Client: The target is a DUF4304 domain-containing protein from Bacteroidota: MMTMLSNDVLKHFGFLVNEFGFVKLPEYHYVREIHNEFAGGGMIIKLTYDGGFWLNILVPKFDISPILNGEKRTVDYDNSLFKVYDLGNLDLDKKIYNAVSIENFSEKELWYYARLLRENPEILKGDLRKLKWKFWLLKKLRLR

The starting antibody Fv, numbered sequentially along each chain, is: VH: DVQLQESGPSLVKPSQTLSLTCSVTGDSVASRSWSWIRKFPGNRLEYMGYVLSSGSTYYNPSLKSRISITRDTSKNQYYLDLNSVTTEDTATYYCANYPGDYWGQGTLVTVSA VL: DIVLTQSPATLSVTPGNSVSLSCRASQSVDFFLHWYQQKSHESPRLLIKAASDRESGIPSRFSGSGSGTDFTLSINSVETEDFGMYFCQQSLTNPLTFGGGTKLEIK

In silico complex, binder last:
Amino acid sequence: MMTMLSNDVLKHFGFLVNEFGFVKLPEYHYVREIHNEFAGGGMIIKLTYDGGFWLNILVPKFDISPILNGEKRTVDYDNSLFKVYDLGNLDLDKKIYNAVSIENFSEKELWYYARLLRENPEILKGDLRKLKWKFWLLKKLRLR
Amino acid sequence: DVQLQESGPSLVKPSQTLSLTCSVTGDSVASRSWSWIRKFPGNRLEYMGYVLSSGSTYYNPSLKSRISITRDTSKNQYYLDLNSVTTEDTATYYCANYPGDYWGQGTLVTVSA
Amino acid sequence: DIVLTQSPATLSVTPGNSVSLSCRASQSVDFFLHWYQQKSHESPRLLIKAASDRESGIPSRFSGSGSGTDFTLSINSVETEDFGMYFCQQSLTNPLTFGGGTKLEIK
Repeated sequence: MMTMLSNDVLKHFGFLVNEFGFVKLPEYHYVREIHNEFAGGGMIIKLTYDGGFWLNILVPKFDISPILNGEKRTVDYDNSLFKVYDLGNLDLDKKIYNAVSIENFSEKELWYYARLLRENPEILKGDLRKLKWKFWLLKKLRLR
Repeated sequence: DVQLQESGPSLVKPSQTLSLTCSVTGDSVASRSWSWIRKFPGNRLEYMGYVLSSGSTYYNPSLKSRISITRDTSKNQYYLDLNSVTTEDTATYYCANYPGDYWGQGTLVTVSA
Repeated sequence: DIVLTQSPATLSVTPGNSVSLSCRASQSVDFFLHWYQQKSHESPRLLIKAASDRESGIPSRFSGSGSGTDFTLSINSVETEDFGMYFCQQSLTNPLTFGGGTKLEIK
């Protein structure tokens, strides 16, 4: 039986593939973490599960063709290989989050992260200036 | 509206390199991901590979040692090179965007001595 | 590689009747299954993306259903312009693969 975790990720983030031309990279496990990644727009969108989900946007400093062709990654959050935008540590907007009636907590996290990305299509098209500005703004909203 | 047009030779001799050009209008070749797909006699389609907007490439393992996909942003074109062709590479070749909502008209390439 | 098996290979239909075309995957492709039409001397045309999402400009008589391994393209009230080849394609796992096709022809 396919895991519900993998199906939920594909359900909520399949739009990256179907609408924005991202490619799904193979799921991998590191220690107790489950990693699902989508490559496109000059970035990798990564969902990490370890009792909850968080969202990272990774901007590679290298050609990812080997990864597309199935070569195993050797490091995760290495600043020498990626510029990392950690969106999973941002506070959720309680108003938006609480207005949605999704009973599964992990699915509600996926829905919220997918919505955050959908609201920023220029970032998904590779606008790194907007990514940096939006990341700064989202951090400011968390700190209020 | 995005438009794609294949160009290149219609006849290539065995052992030579097949080189095709896809000319893109209506959007920048650097802003999207692009594919090469071929249709063999008998209606079998093969997804040959793609290049992401970042320039990173994927190649079908059946072609990996022979295939290259490249881009020229100044000409707004992307290319297919297929080395060491045989008669089994005779097919209609299509360029398309990834995920596949825009296609070129296709070009038949025959590999024959 | 994920093998997509289309059936039947040929489907003869009188215009005005409805048909269903089958695509079965050798392993789950979730919703990452797309349908293309290809008429003689034309390029493939995307009809349905993500199992059920009709592409802009495609007539409403075309619909898609299914998920996982079993998918159906339905054509209500087939018109003469609908005759040709139909292919399914999966986009979940590299290498991306196509089905062998179904030829829709006039009875």

Consultant: Every structure and outcome here comes from prediction, and none from measurement.

Client: What verdict would you give heavy-chain S53→N/light-chain N94→Q?

Consultant: Favourable; predicted binding goes up. In CDR-H2, serine only grazes target G41 and G42, whereas the longer asparagine rests against G41 and hydrogen-bonds to its backbone. In CDR-L3, position 94 trades a faint contact with target L68 for one with V23. The new bond is a plausible cause, though neither substitution is tested alone. This becomes the working design.

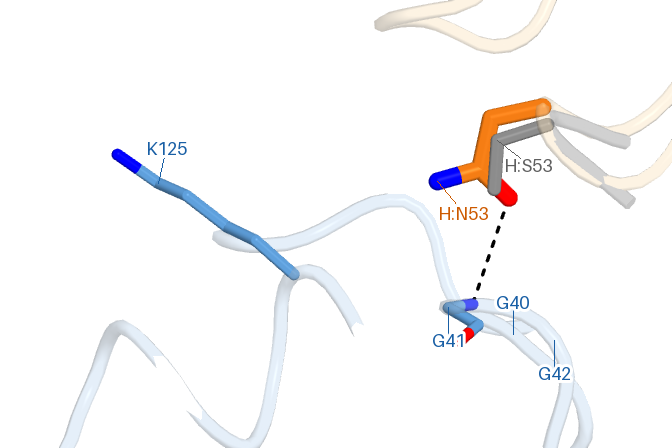
Heavy-chain S53→N near target G40, G41 and G42, with the old side chain gray, the new one orange and target residues blue. Throughout, dashed lines are the polar contacts of just the one model drawn; some don't hold up in repeat predictions, and the text doesn't count them.

Client: What does light-chain S28→W/Q94→W do to binding?

Consultant: It greatly weakens predicted binding. The original residues, in CDR-L1 and CDR-L3, just brush target M2 and V23. Two bulky rings may be hard to accommodate, but the variant has no reliable pose to show this.

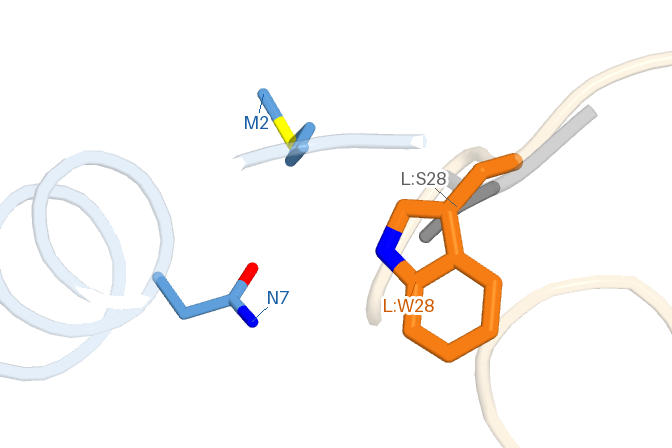
Light-chain S28→W near target M2 and N7.

Client: What would you expect from heavy-chain P99→L?

Consultant: Probably stronger binding. This CDR-H3 proline hardly reaches target N18, while leucine settles against E19 and G21. Its longer nonpolar side chain seems to cover surface that proline leaves open. Leucine joins the working design.

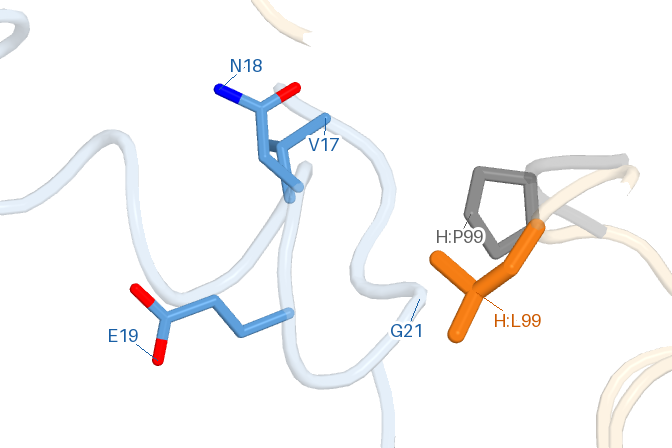
Heavy-chain P99→L near target V17, N18, E19 and G21.

Client: Does the heavy-chain Y98→R/light-chain S91→I variant still hold onto the target as well?

Consultant: No, it is predicted to hold on less well. The CDR-H3 tyrosine lies against target G21 and V23; arginine keeps V23 and hydrogen-bonds to the G21 backbone. In CDR-L3, isoleucine presses on target V17, where serine only skims V17 and N18. Light-chain Q94 also gains a bond to the target L68 backbone. These gains don't explain the decline, though losing the flat aromatic ring might.

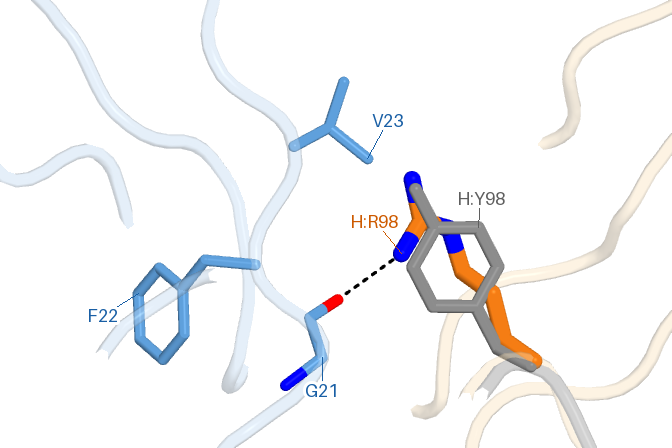
Heavy-chain Y98→R near target G21, F22 and V23.

Client: Would heavy-chain L52→W/Y98→D bind better or worse than the working design?

Consultant: Far worse, by prediction, with no dependable pose. The CDR-H2 leucine normally meets target L68, and the tyrosine covers G21 and V23. Tryptophan could crowd the first site, and aspartate brings a charge to the nonpolar second; either might be responsible.

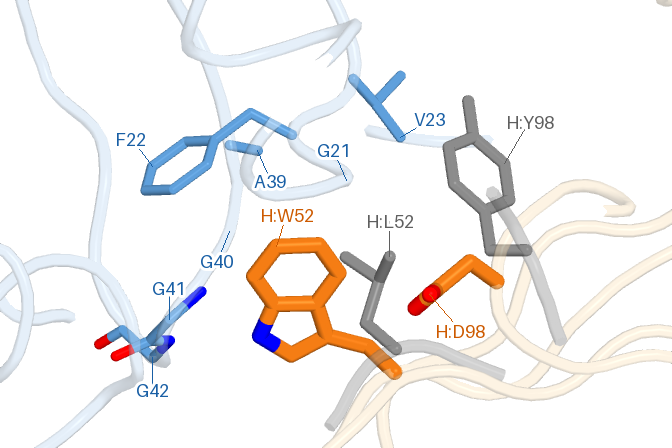
Heavy-chain L52→W/Y98→D laid onto the earlier design's pose, near target G21, V23 and A39 to G42.

Client: What is your verdict on heavy-chain Y58→G/light-chain D30→Q?

Consultant: Very unfavourable; predicted binding drops sharply, and the placement becomes uncertain. Glycine removes the CDR-H2 ring that lies against target L68 and N69, while glutamine lengthens and neutralises a CDR-L1 residue touching L10. The missing ring is a reasonable suspect, but the effects can't be separated.

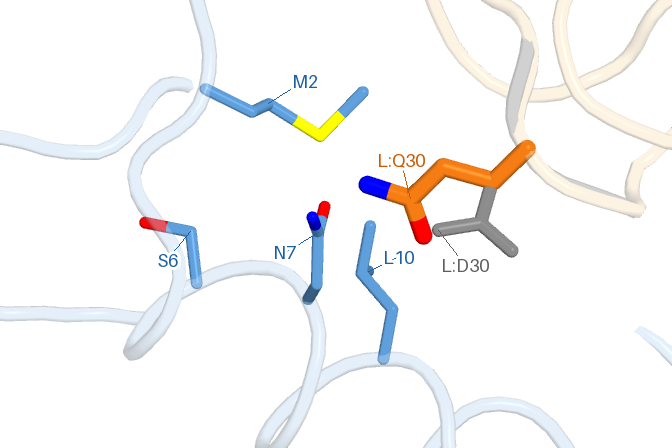
Light-chain D30→Q laid onto the earlier design's pose, near target M2, N7 and L10.

Client: What does light-chain F32→W do?

Consultant: It weakens computed binding a great deal. Both rings at this CDR-L1 position contact target L10, G14, V17 and N18. Elsewhere, light-chain L92 loses target K24 and heavy-chain L99 picks up N18. Such small shifts hardly explain the loss; perhaps the larger ring sits awkwardly against the helix.

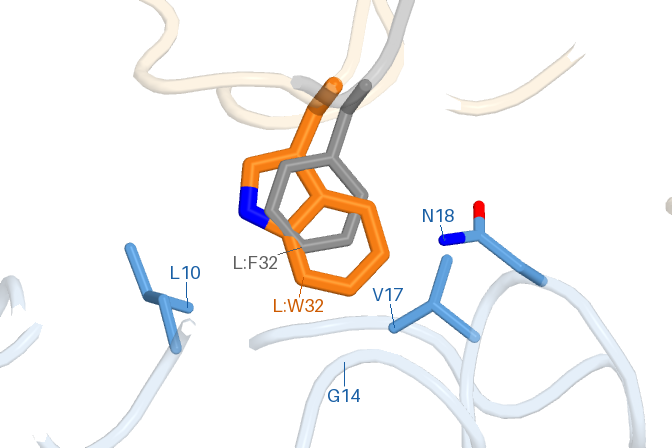
Light-chain F32→W near target L10, G14, V17 and N18.

Client: And what would you expect from light-chain F32→L?

Consultant: Probably weaker binding. Leucine keeps only target V17, giving up L10, G14 and N18. Heavy-chain L99 gains target N18 and light-chain Q94 bonds to the L68 backbone, without making up the difference. With both larger and smaller replacements faring worse, phenylalanine appears well matched in size and shape.

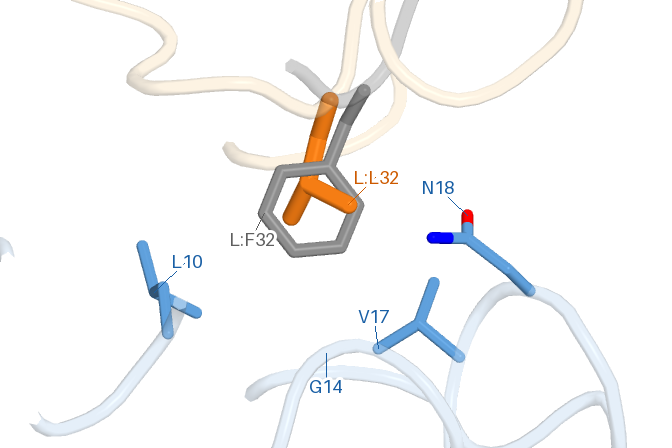
Light-chain F32→L near target L10, G14, V17 and N18.

Client: Does heavy-chain S56→T/light-chain F32→R hold on as well as the working design?

Consultant: No, far less well in the prediction, and without a trustworthy pose. The CDR-H2 serine hydrogen-bonds to target D63 and the I64 backbone, and nestles against I64. Threonine keeps the hydroxyl but adds a methyl that might disturb this arrangement. Arginine puts a charge where phenylalanine covers a largely nonpolar patch. Either could contribute.

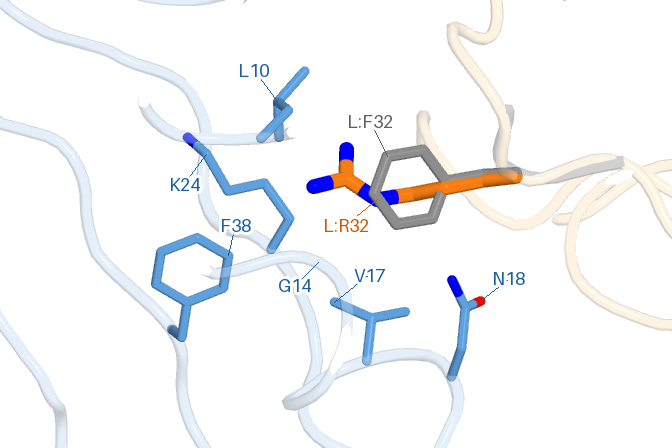
Light-chain F32→R laid onto the earlier design's pose, near target L10, G14, V17 and N18.

Client: Would heavy-chain A30→T/light-chain L96→Y bind better or worse?

Consultant: Better, as modelled. Neither alanine nor threonine at this CDR-H1 position keeps a contact with the target. In CDR-L3, tyrosine just reaches target V23, which leucine does not, and light-chain Q94 bonds to the target L68 backbone. That bond also appears in weaker variants, so the contacts offer only a partial explanation. Both substitutions enter the working design.

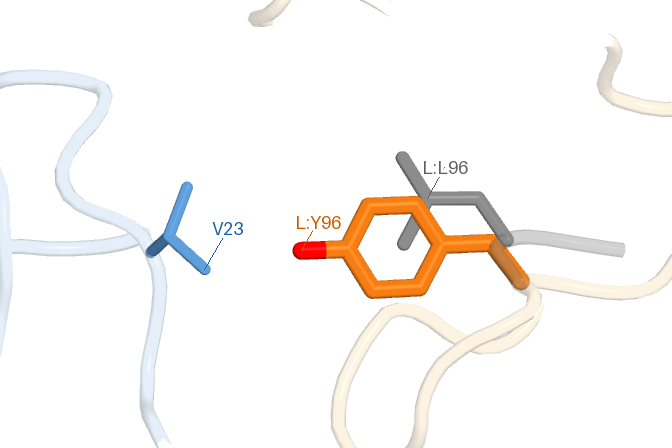
Light-chain L96→Y near target V23.

Client: How would you judge heavy-chain Y98→L/light-chain D30→S?

Consultant: Very unfavourable; predicted binding falls steeply, and no clear pose emerges. Leucine stays nonpolar but lacks the broad ring that covers target G21 and V23. Serine shortens the residue beside target L10 and removes its charge. Either loss could matter.

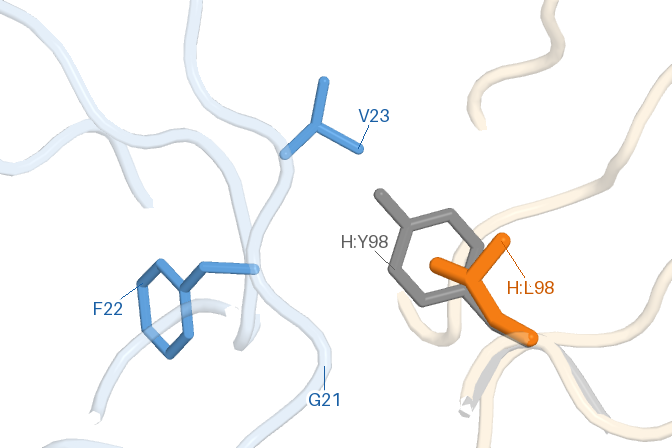
Heavy-chain Y98→L laid onto the earlier design's pose, near target G21, F22 and V23.

Client: What does light-chain S52→T do to binding?

Consultant: It severely weakens predicted binding and leaves the pose unresolved. This CDR-L2 serine has no lasting contact with the target, so contacts don't explain the result. An indirect effect on loop shape is only a guess.

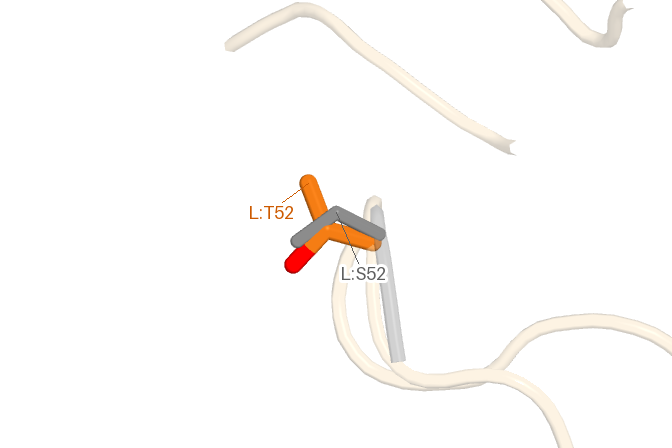
Light-chain S52→T laid onto the earlier design's pose, with no target residue close enough to draw.

Client: What would you expect light-chain F31→D to do?

Consultant: Probably weaken binding greatly. The CDR-L1 phenylalanine lies over target L10 and G14, where glycine's lack of a side chain lets a ring approach the helix closely. The variant has no convincing pose, but a short, charged aspartate presumably cannot supply that nonpolar cover.

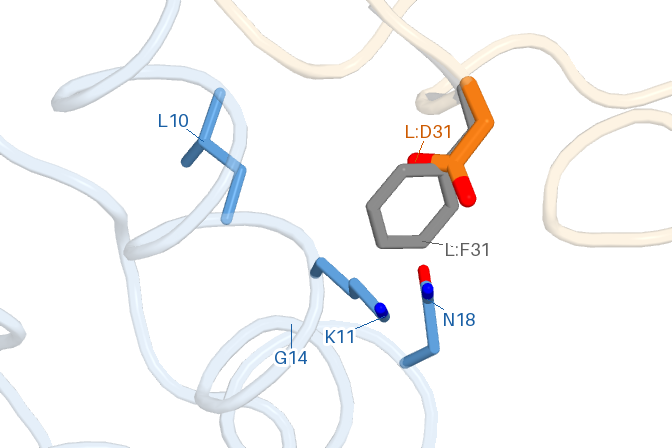
Light-chain F31→D laid onto the earlier design's pose, near target L10, K11, G14 and N18.

Client: Does heavy-chain L99→P/light-chain Q94→S keep its hold on the target?

Consultant: No, its predicted hold is much poorer. Proline gives up leucine's contact with target G21 and merely grazes V17. Serine, apparently too short, loses glutamine's bond to the target L68 backbone. This agrees with leucine's earlier advantage, although the pair shares the result.

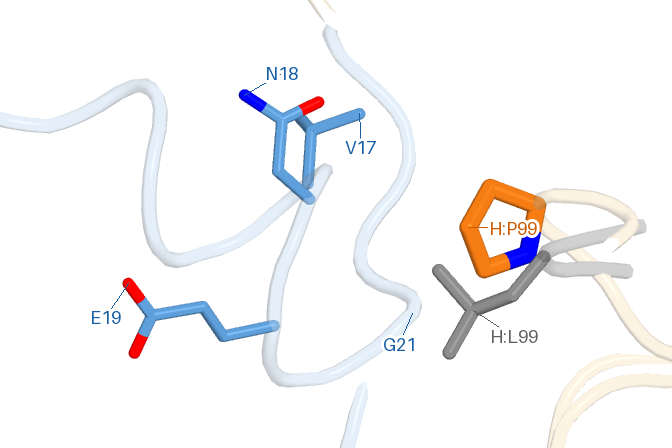
Heavy-chain L99→P near target V17, N18, E19 and G21.

Client: Would heavy-chain Y98→L/light-chain F31→D bind better or worse?

Consultant: Far worse, by prediction, with no credible pose. The rings covering target G21 and V23 on one side, and L10 and G14 on the other, are both gone. The aspartate is very damaging alone, so this says little about the leucine.

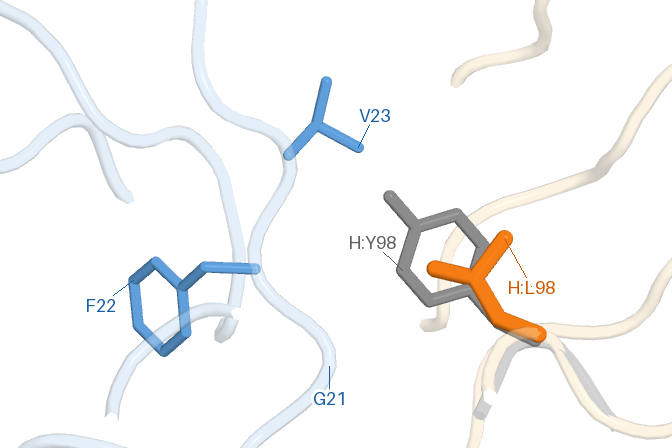
Heavy-chain Y98→L laid onto the earlier design's pose, near target G21, F22 and V23.

Client: Which design comes out best overall?

Consultant: The one carrying heavy-chain A30→T/S53→N/P99→L and light-chain N94→Q/L96→Y. It is predicted to bind far better than the start, with a confidently modelled interface.

Its sequence is: VH: DVQLQESGPSLVKPSQTLSLTCSVTGDSVTSRSWSWIRKFPGNRLEYMGYVLNSGSTYYNPSLKSRISITRDTSKNQYYLDLNSVTTEDTATYYCANYLGDYWGQGTLVTVSA VL: DIVLTQSPATLSVTPGNSVSLSCRASQSVDFFLHWYQQKSHESPRLLIKAASDRESGIPSRFSGSGSGTDFTLSINSVETEDFGMYFCQQSLTQPYTFGGGTKLEIK

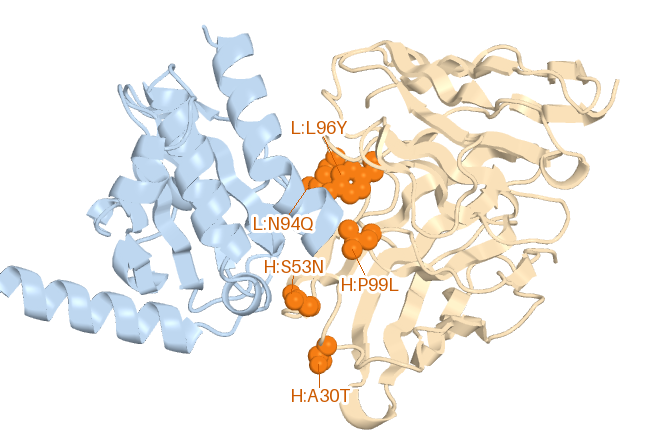
The final complex, with the target pale blue, the binder pale orange and side chains that differ from the start as orange spheres.

Client: What does this target want from a binder?

Consultant: The predictions favour nonpolar cover for the target helix bearing L10, G14, V17 and N18, especially phenylalanines at light-chain 31 and 32, flanked by light-chain D30, A50 and L92. Over the target's G21–V23 loop, they favour leucine at heavy-chain 99 and retain tyrosines at heavy-chain 50 and 98, although Y98 is never replaced alone.

Around target D63 to N69, the modelled interface combines packing by heavy-chain L52 and Y58 with hydrogen bonds from heavy-chain S56, T57 and the Y59 backbone. Polar side chains long enough to reach the target backbone also appear useful: heavy-chain N53 for G41, and light-chain Q94 for L68.

The predictions argue against putting charge in place of the contacting rings, resizing light-chain F32, or assuming that a conservative change outside the interface, such as light-chain S52→T, is harmless.